# Fitting an antibody to the PKD domain of polycystin-1

This site on the PKD domain of human polycystin-1 mixes hydrophobic side chains with polar and charged ones, spread across strands and loops. A binder has to cover the greasy surface while finding partners for the polar groups it takes out of water.

Target sequence: LRATPSPEARVLQGVLVRYSPVVEAGSDMVFRWTINDKQSLTFQNVVFNVIYQSAAVFKLSLTASNHVSNVTVNYNVTVERMNRMQ

Starting antibody Fv: VH: QVQLQQSGPRLVRPSQTLSLTCAISGDSVSTDGSYWSWIRQSPSRGLEWLGRTYYDDRWYNDYAVSVKSRITVNPDTSRNQFTLQLNSVTPEDTALYYCAREPGYYVVPPLAFDYWGQGTLVTVSS VL: QSALTQPASVSGSPGQSITISCTGTSSDVGDFNLVSWYQQHPDKAPKVLLYEDSKRPSGVSSRFSGSKSGNTASLTISGLQAEDQADYHCSSYTRLLTYVFGGGTKLTVL

Co-folded model of the target and the binder:
């Protein structure tokens, strides 16, 4: 189980990223995505659309589950500030 | 509960500066993860996002390309408010102006404006 | 000129379904953009109905649904009710930390 594109690749603030799960085996999988271990930032989607609006390090969790298995992978997402004219 | 209360003049002459204020209650203008926007509405162009200010270790601004050369959005932490200044106005700037909050919890939802001010109709006319 | 194109008006009878379109360029409405929809009654500020193309905030009826295909996003209202008579606006978040709106659609419930 992994997310693609890699969540640990550099991400710019304000730029949409679309994460998809990659599963080598299993059926009837449900996918959940959690930011910073917060229940309020937990989403059940196959494709996870996210815009990181702050320049920080976020924890991204991807859980794949069915009636017999539950697998979680975690990532540190480093978000860089958008270049700005001051 | 978050509330946004607008104030400012309703009539501005061409070439002058339009200035509006949005006072915040139930939240702080410097709250980490909140974005504070100005949006206007006219019959000819509908809703038009103008720009925003937010705090992330320091103050930042983002402005729509169409007004970037004329707009300033400033926070005022001591009064818990933020302001719009739009320079060199023309009659095409006549619109209903709103301030609005976007909760910026860093990620997906909501990328939407959840609290809006009451609106201020500004007429630009000689 | 609005960045996103919506029909100026649509109408329907109670109980019917209607769809409002929102079309932009590939840079404004596409795979890298998220579309939101707002309902606005007369003399009131807009209220969010949908975000992230098709998601509903808590408290918004399941009669409101959304989709996006190519460069067109759509809002569908099923089971029209008199209270649905309002203006409807689409918006898109662009990759440059900016937002664009459609021109708005006036819905009349006959």

All structures and outcomes here come from computation, and no affinity has been measured. Numbering runs sequentially along each chain, without an antibody numbering scheme. Binder residues are labelled heavy or light, and all others belong to the target. Each trial modifies the best design so far, called the reference. The first reference is the starting design, which has no reliably predicted binding mode.

## Trial 1: heavy Y105S + V107P + P110S + light N33S

This variant is predicted to bind slightly more strongly than the starting design, and it becomes the reference. A defined pose appears, with heavy Pro107 in CDR-H3 resting against target Phe58 and forming a main-chain hydrogen bond with Gln53. The new serines make little or no contact. Proline restricts the backbone and may help organize the loop, although this trial cannot apportion the credit.

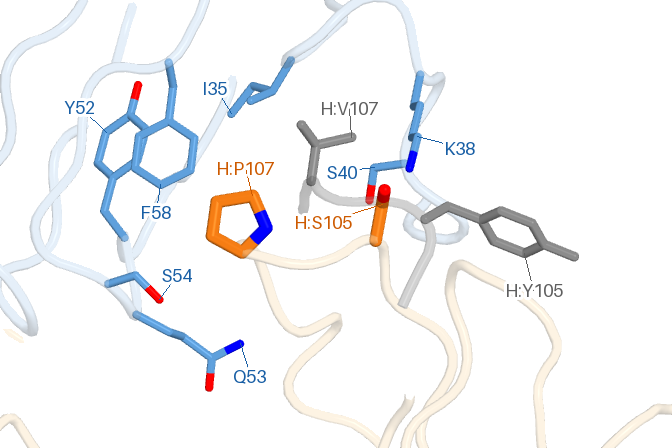
Heavy V107P + Y105S near target Lys38, Gln53 and Phe58, with the old binder overlaid on the new pose (old side chains gray, new ones orange, target residues blue). In every panel, a dashed line is a polar contact in that particular model; the text follows the consensus of the predictions, so the two can differ.

## Trial 2: heavy Y106V + P107I + light S33L + Y93F

Swapping in these residues is expected to leave an about equally good binder, so the reference stays. There, heavy Tyr106 hydrogen-bonds to target Ser54 and light Tyr93 to Gln53. The variant lacks both hydroxyls and cannot be placed reliably, so the contacts do not explain the tie.

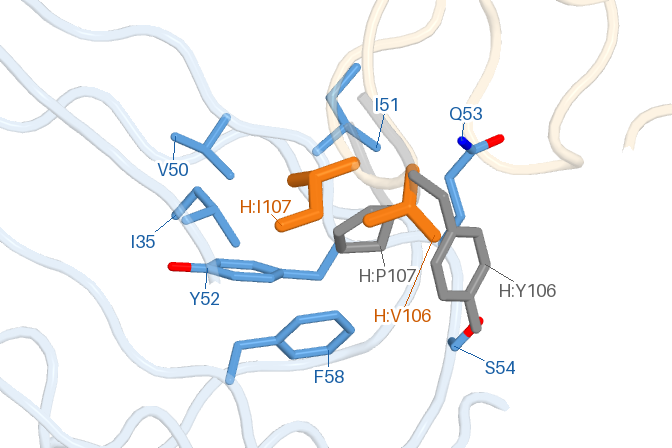
Heavy P107I + Y106V near target Gln53, Ser54 and Phe58.

## Trial 3: heavy Y35N + G104I + light K55T + L97D

The predicted verdict is an impaired binder, and the set is dropped. Of these positions, only light Leu97 has a substantial contact in the reference, against target Gln13. Aspartate is shorter and costly to remove from water, so it may suit that spot poorly, but no dependable pose remains to check this.

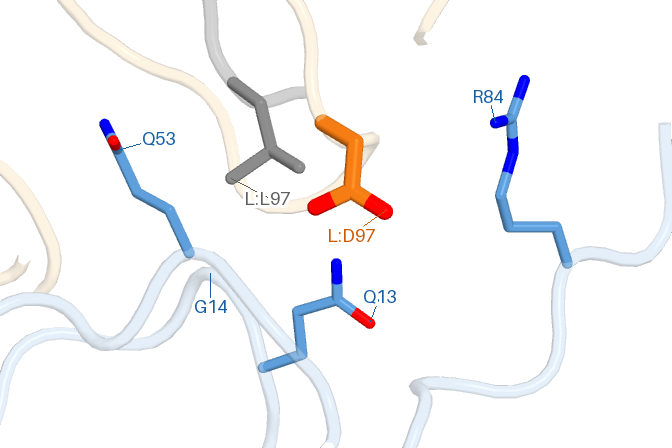
Light L97D near target Gln13 and Gly14.

## Trial 4: heavy G104W + S105E + V108W + light K55Q

In the model, this variant seems to bind less strongly than the reference. Heavy Val108 originally grazes target Ile35, Val50 and Ile51, while heavy Ser105 brushes Lys38 and Gln39. After substitution, no clear pose emerges. Two tryptophans may be too bulky for this loop, whatever attraction glutamate might have for Lys38.

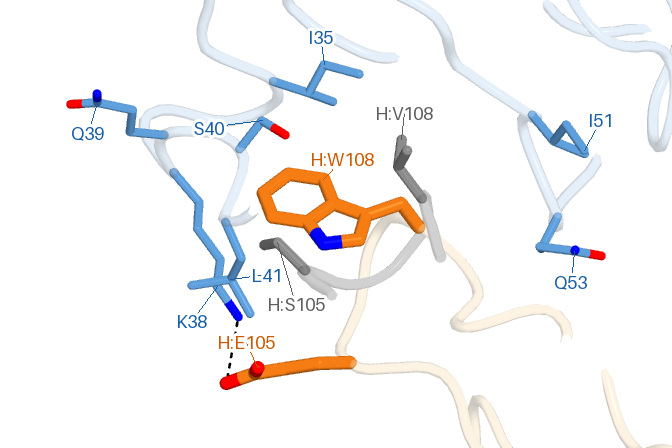
Heavy V108W + S105E near target Ile35, Lys38 and Ile51.

## Trial 5: heavy R52I

Introducing isoleucine here is predicted to weaken binding. Heavy Arg52, in CDR-H2, hydrogen-bonds to target Gln53, which a hydrocarbon side chain cannot do, and the pose becomes uncertain. Because the substitution stands alone, it suggests that this polar contact helps position the antibody.

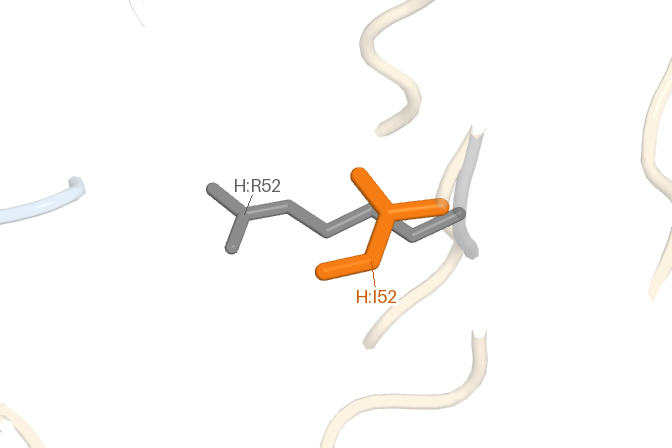
Heavy R52I, with the old binder overlaid on the new pose and no target residue close enough to draw.

## Trial 6: heavy S105Y + P107V + S110E + light F32Y

The computed verdict is an impaired binder. Heavy positions 105 and 107 return to their starting residues, and the binding mode is again unresolved. Losing the fit of heavy Pro107 against target Gln53 and Phe58 is a plausible cause, though any of the substitutions could contribute.

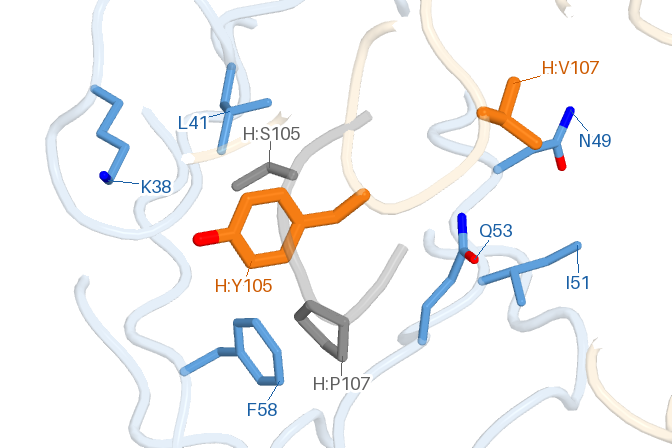
Heavy P107V + S105Y near target Lys38, Gln53 and Phe58, with the old binder overlaid on the new pose.

## Trial 7: heavy G33W + G104D + S105E + S110H

This variant is predicted to bind less strongly than the reference. The replaced residues have little or no target contact, and the variant has no trustworthy pose, so contacts offer no explanation. Added bulk, added charge or altered loop shape could each be responsible.

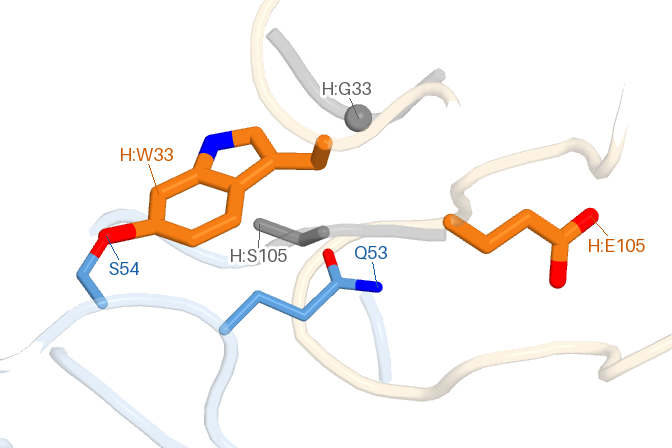
Heavy G33W + S105E near target Gln53 and Ser54, with the old binder overlaid on the new pose.

## Trial 8: heavy G33V

Swapping in valine is expected to give a stronger binder, and the variant becomes the reference. Heavy Gly33, in CDR-H1, has no lasting contact, whereas valine reaches target Leu41. Elsewhere, heavy Asp56 gains a salt bridge with Lys38, light Phe32 a backbone hydrogen bond with Leu16, and light Tyr93 packing against Gln53. A modest hydrophobic addition appears to help seat both chains.

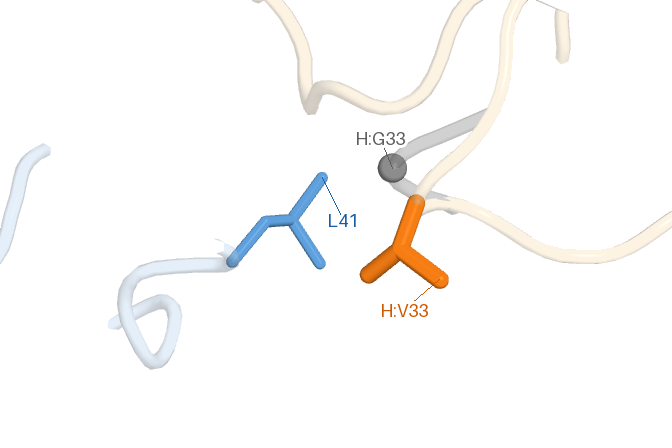
Heavy G33V beside target Leu41.

## Trial 9: heavy Y35T + light Y93L + T94N + R95V

The predicted verdict is an equivalent binder, and the reference is retained. Light Leu93 preserves packing against target Ile51 and Gln53, suggesting that a ring is not essential there. Heavy Thr35 loses tyrosine's hydrogen bond to Gln53, and light Val95 only skims Val15, where arginine packs. New hydrogen bonds from CDR-H3 to Gln39 and Ser40 may compensate.

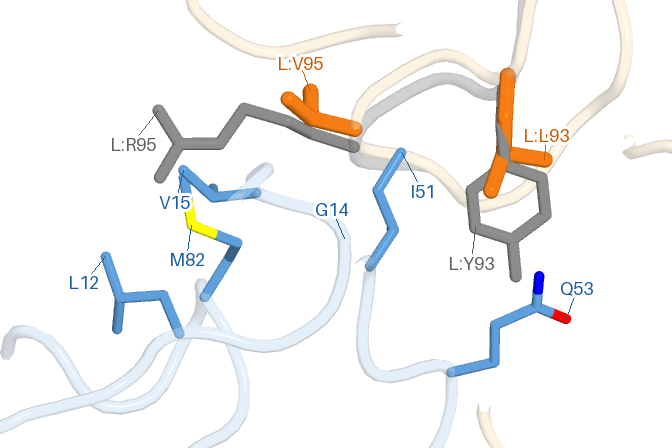
Light Y93L + R95V near target Val15, Ile51 and Gln53.

## Trial 10: heavy P107I

In the model, this variant seems to bind less strongly than the reference. Isoleucine keeps proline's contacts with target Ile35 and Phe58 and adds Tyr52, but its backbone hydrogen bond goes to Ile51 instead of Gln53. The antibody shifts, losing the salt bridges from heavy Asp32 and heavy Asp56 to Lys38, along with the bond from heavy Arg52 to Gln53. Extra local packing apparently cannot repay that change in alignment.

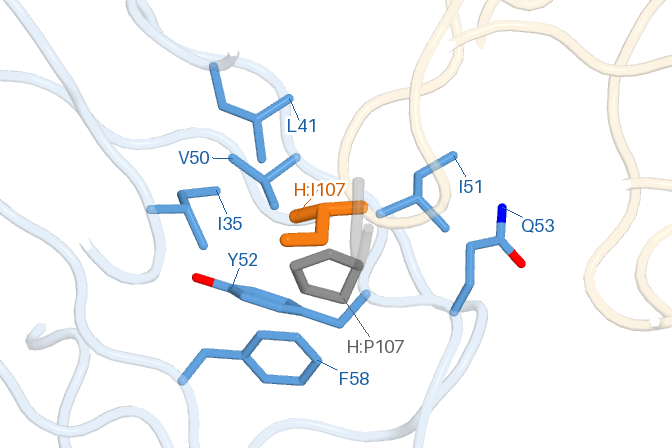
Heavy P107I near target Ile35, Ile51, Gln53 and Phe58.

## Trial 11: heavy Y106V + P107I + light L96G

These substitutions are predicted to leave a far weaker binder. In the reference, heavy Tyr106 hydrogen-bonds to target Ser54 and lies against Phe58, while light Leu96 only brushes Met82. The variant has no settled pose. Removing the tyrosine may compound the cost already seen for heavy P107I alone.

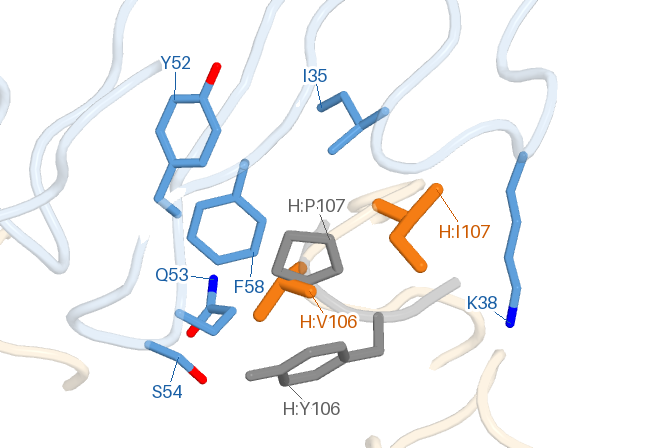
Heavy P107I + Y106V near target Tyr52, Ser54 and Phe58.

## Trial 12: heavy P103G + S105Y + light D31E + F32L

The computed verdict is a probably impaired binder, and the set is not kept. Heavy Tyr105 adds hydrogen bonds to the backbone of target Ile35 and Lys38, but the pose moves. Light Leu32 lacks phenylalanine's backbone bond to Leu16, and heavy Arg52 loses its bond to Gln53. A larger side chain on a more flexible CDR-H3 may displace the antibody.

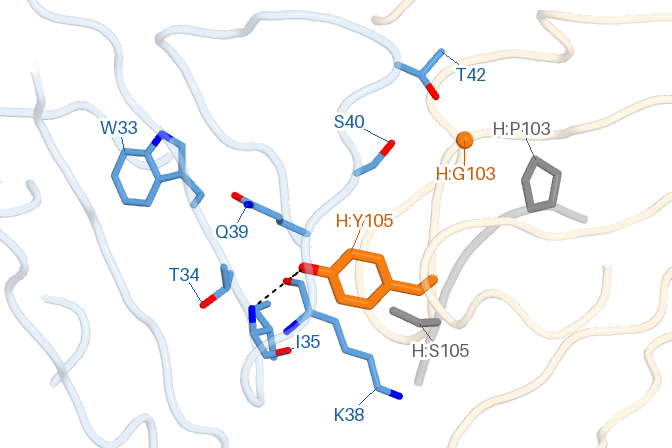
Heavy S105Y + P103G near target Ile35, Lys38, Ser40 and Thr42.

## Trial 13: heavy P109S + light F32L + Y93F

This variant is predicted to bind far more strongly, and it becomes the reference. Where heavy Pro109 simply rests against target Gln53, serine forms a hydrogen bond. Light Leu32 retains the contacts with Val15 and Leu16, and light Phe93 those with Ile51 and Gln53. Heavy Ser105 gains a hydrogen bond to Ser40 and packing against Leu41, although some contacts disappear, including the salt bridge from heavy Asp32 to Lys38. Better polar pairing along CDR-H3 may explain the gain, but no substitution is tested alone.

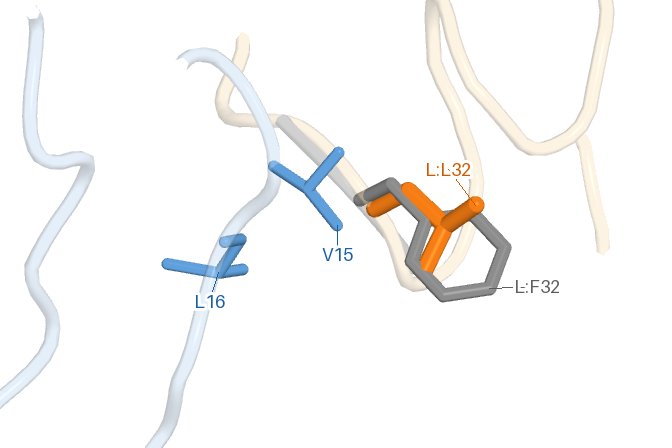
Light F32L beside target Val15 and Leu16.

## Trial 14: light R95E

Swapping in glutamate is expected to leave a far weaker binder. Light Arg95, in CDR-L3, lies across target Val15 and Met82, whereas glutamate keeps only Met82. Heavy Ser105 also loses its hold on Ser40 and Leu41. Since valine is tolerated within the set in trial 9, the trouble may be a carboxylate beside hydrophobic surface more than the absence of arginine.

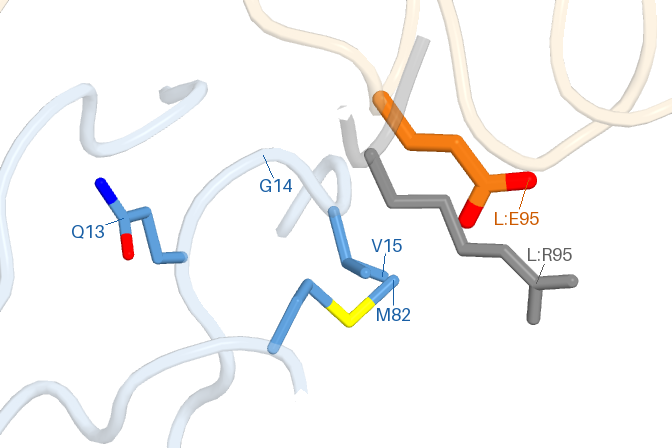
Light R95E near target Val15 and Met82.

## Trial 15: heavy P107L + V108I + light L32F

The predicted verdict is a severely impaired binder. Heavy Leu107 leaves target Gln53 and Phe58 for the region around Ile35 and Lys38, while heavy Ile108 moves from Ile35 and Val50 to Ser40 and Leu41. Heavy Tyr106 loses its bond to Ser54. Light position 32 keeps its contacts, which makes the displaced CDR-H3 the likelier cause.

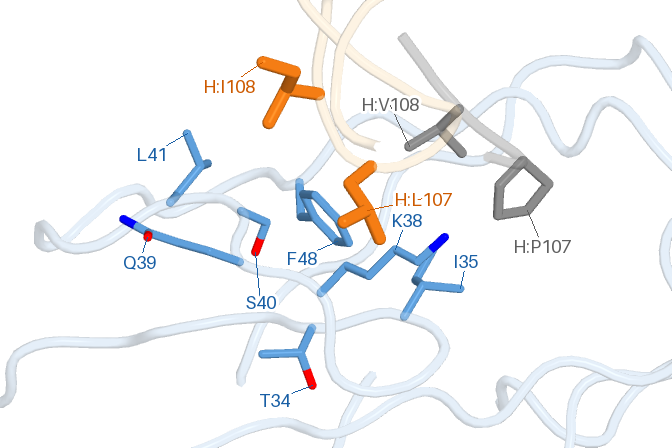
Heavy P107L + V108I near target Ile35, Ser40 and Leu41, with the old binder overlaid on the new pose.

## Trial 16: heavy S109Y + light E52Q + K55Y + R95K

In the model, this variant seems to bind far less strongly than the reference. It alters both heavy Ser109, a partner of target Gln53, and light Arg95, which covers Val15 and Met82. The other two positions have only glancing contacts. Tyrosine may be too large for serine's place, but without a reliable pose that remains a guess.

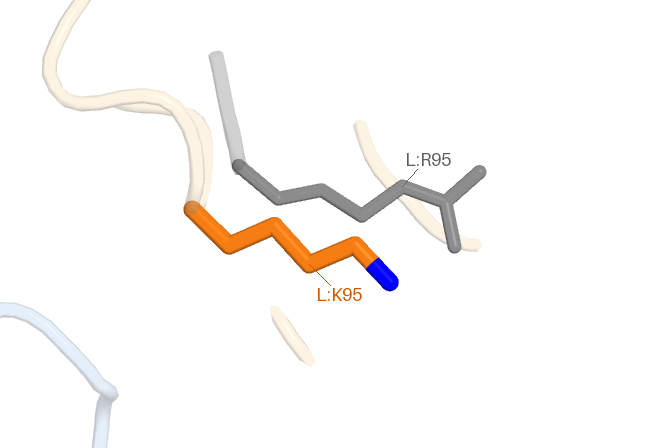
Light R95K, with the old binder overlaid on the new pose and no target residue near enough to draw.

## Trial 17: heavy S105Y + P107I + light S33L + Y99W

Introducing this set is predicted to weaken binding greatly. Heavy Tyr105 makes extensive contacts around target Ile35 and Lys38, yet the pose shifts. Heavy Ile107 lacks proline's backbone bond to Gln53, heavy Tyr106 loses Ser54, and heavy Asp56 loses its salt bridge. As in trial 12, a well-connected tyrosine does not appear to offset disruption elsewhere.

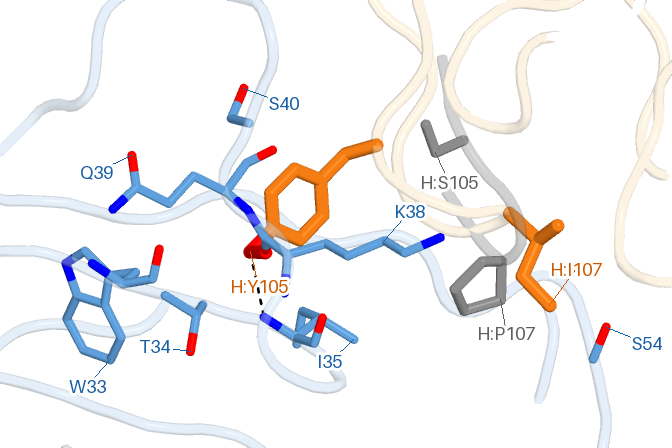
Heavy S105Y + P107I near target Ile35, Lys38, Gln39 and Ser54.

## Trial 18: heavy V108L

The computed verdict is a severely impaired binder. Leucine keeps valine's packing against target Ile35 and Val50 and also reaches Ser40 and Phe48. However, heavy Ser105 loses Ser40 and Leu41, and heavy Pro107 loses its backbone bond to Gln53. One extra carbon and different branching seem enough to push the neighbours out of position.

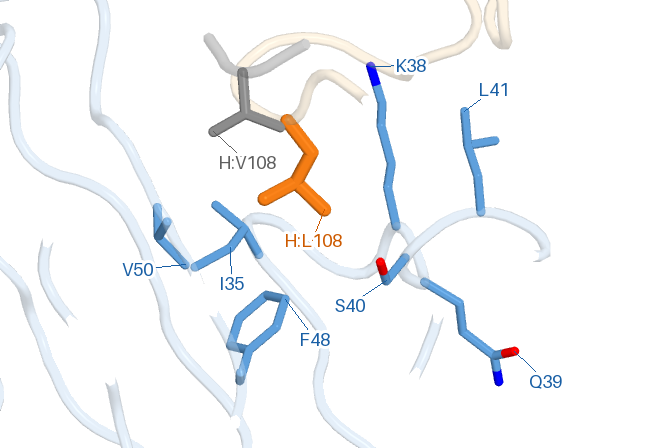
Heavy V108L near target Ile35, Ser40, Phe48 and Val50.

## The resulting design

The best design comes from trial 13. It carries heavy G33V + Y105S + V107P + P109S + P110S and light F32L + N33S + Y93F, accumulated in trials 1, 8 and 13. It is predicted to bind far more strongly than the start, with moderate confidence in the modelled interface.

Final sequence: VH: QVQLQQSGPRLVRPSQTLSLTCAISGDSVSTDVSYWSWIRQSPSRGLEWLGRTYYDDRWYNDYAVSVKSRITVNPDTSRNQFTLQLNSVTPEDTALYYCAREPGSYPVSSLAFDYWGQGTLVTVSS VL: QSALTQPASVSGSPGQSITISCTGTSSDVGDLSLVSWYQQHPDKAPKVLLYEDSKRPSGVSSRFSGSKSGNTASLTISGLQAEDQADYHCSSFTRLLTYVFGGGTKLTVL

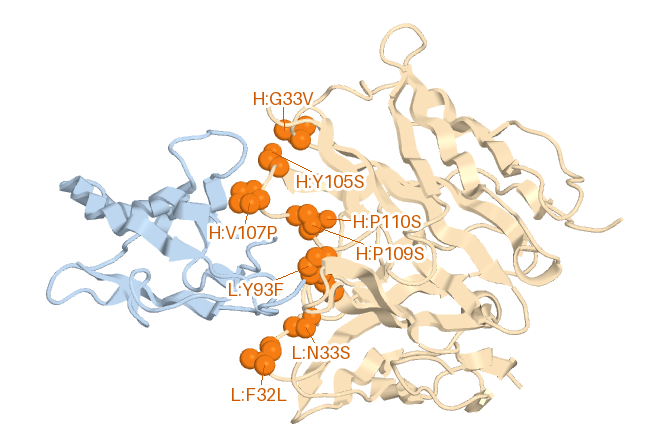
The final complex, with the target pale blue, the binder pale orange and side chains that differ from the start as orange spheres.

## What this target wants from a binder

The predictions favor a closely fitted CDR-H3. On the heavy chain, that means a small polar serine at 105 for target Ser40 and Leu41, tyrosine at 106 for Ser54 and Phe58, proline at 107 for Phe58 and the Gln53 backbone, and compact valine at 108 for Ile35 and Val50. Heavy Ser109 and heavy Arg52 give Gln53 hydrogen-bonding partners, heavy Leu111 covers Ile51, and heavy Asp56 pairs with Lys38. Valine is favored over glycine at heavy 33, although its Leu41 contact is not prominent in the final model.

On the light chain, the models favor hydrophobic side chains at 32, 34, 93 and 97, against target Val15, Leu16, Ile51 and Gln13, respectively. Light Arg95 spans Val15 and Met82. Light Asp53 pairs with Arg18, although light Lys68 places a like charge nearby.

The clearest things to avoid are isoleucine at heavy 52 or 107, leucine at heavy 108 and glutamate at light 95. Larger residues at heavy 105 also look unfavorable, though they are tested only in combinations. Overall, the predictions favor added packing only when it keeps CDR-H3 aligned with its hydrogen-bonding partners, especially target Gln53.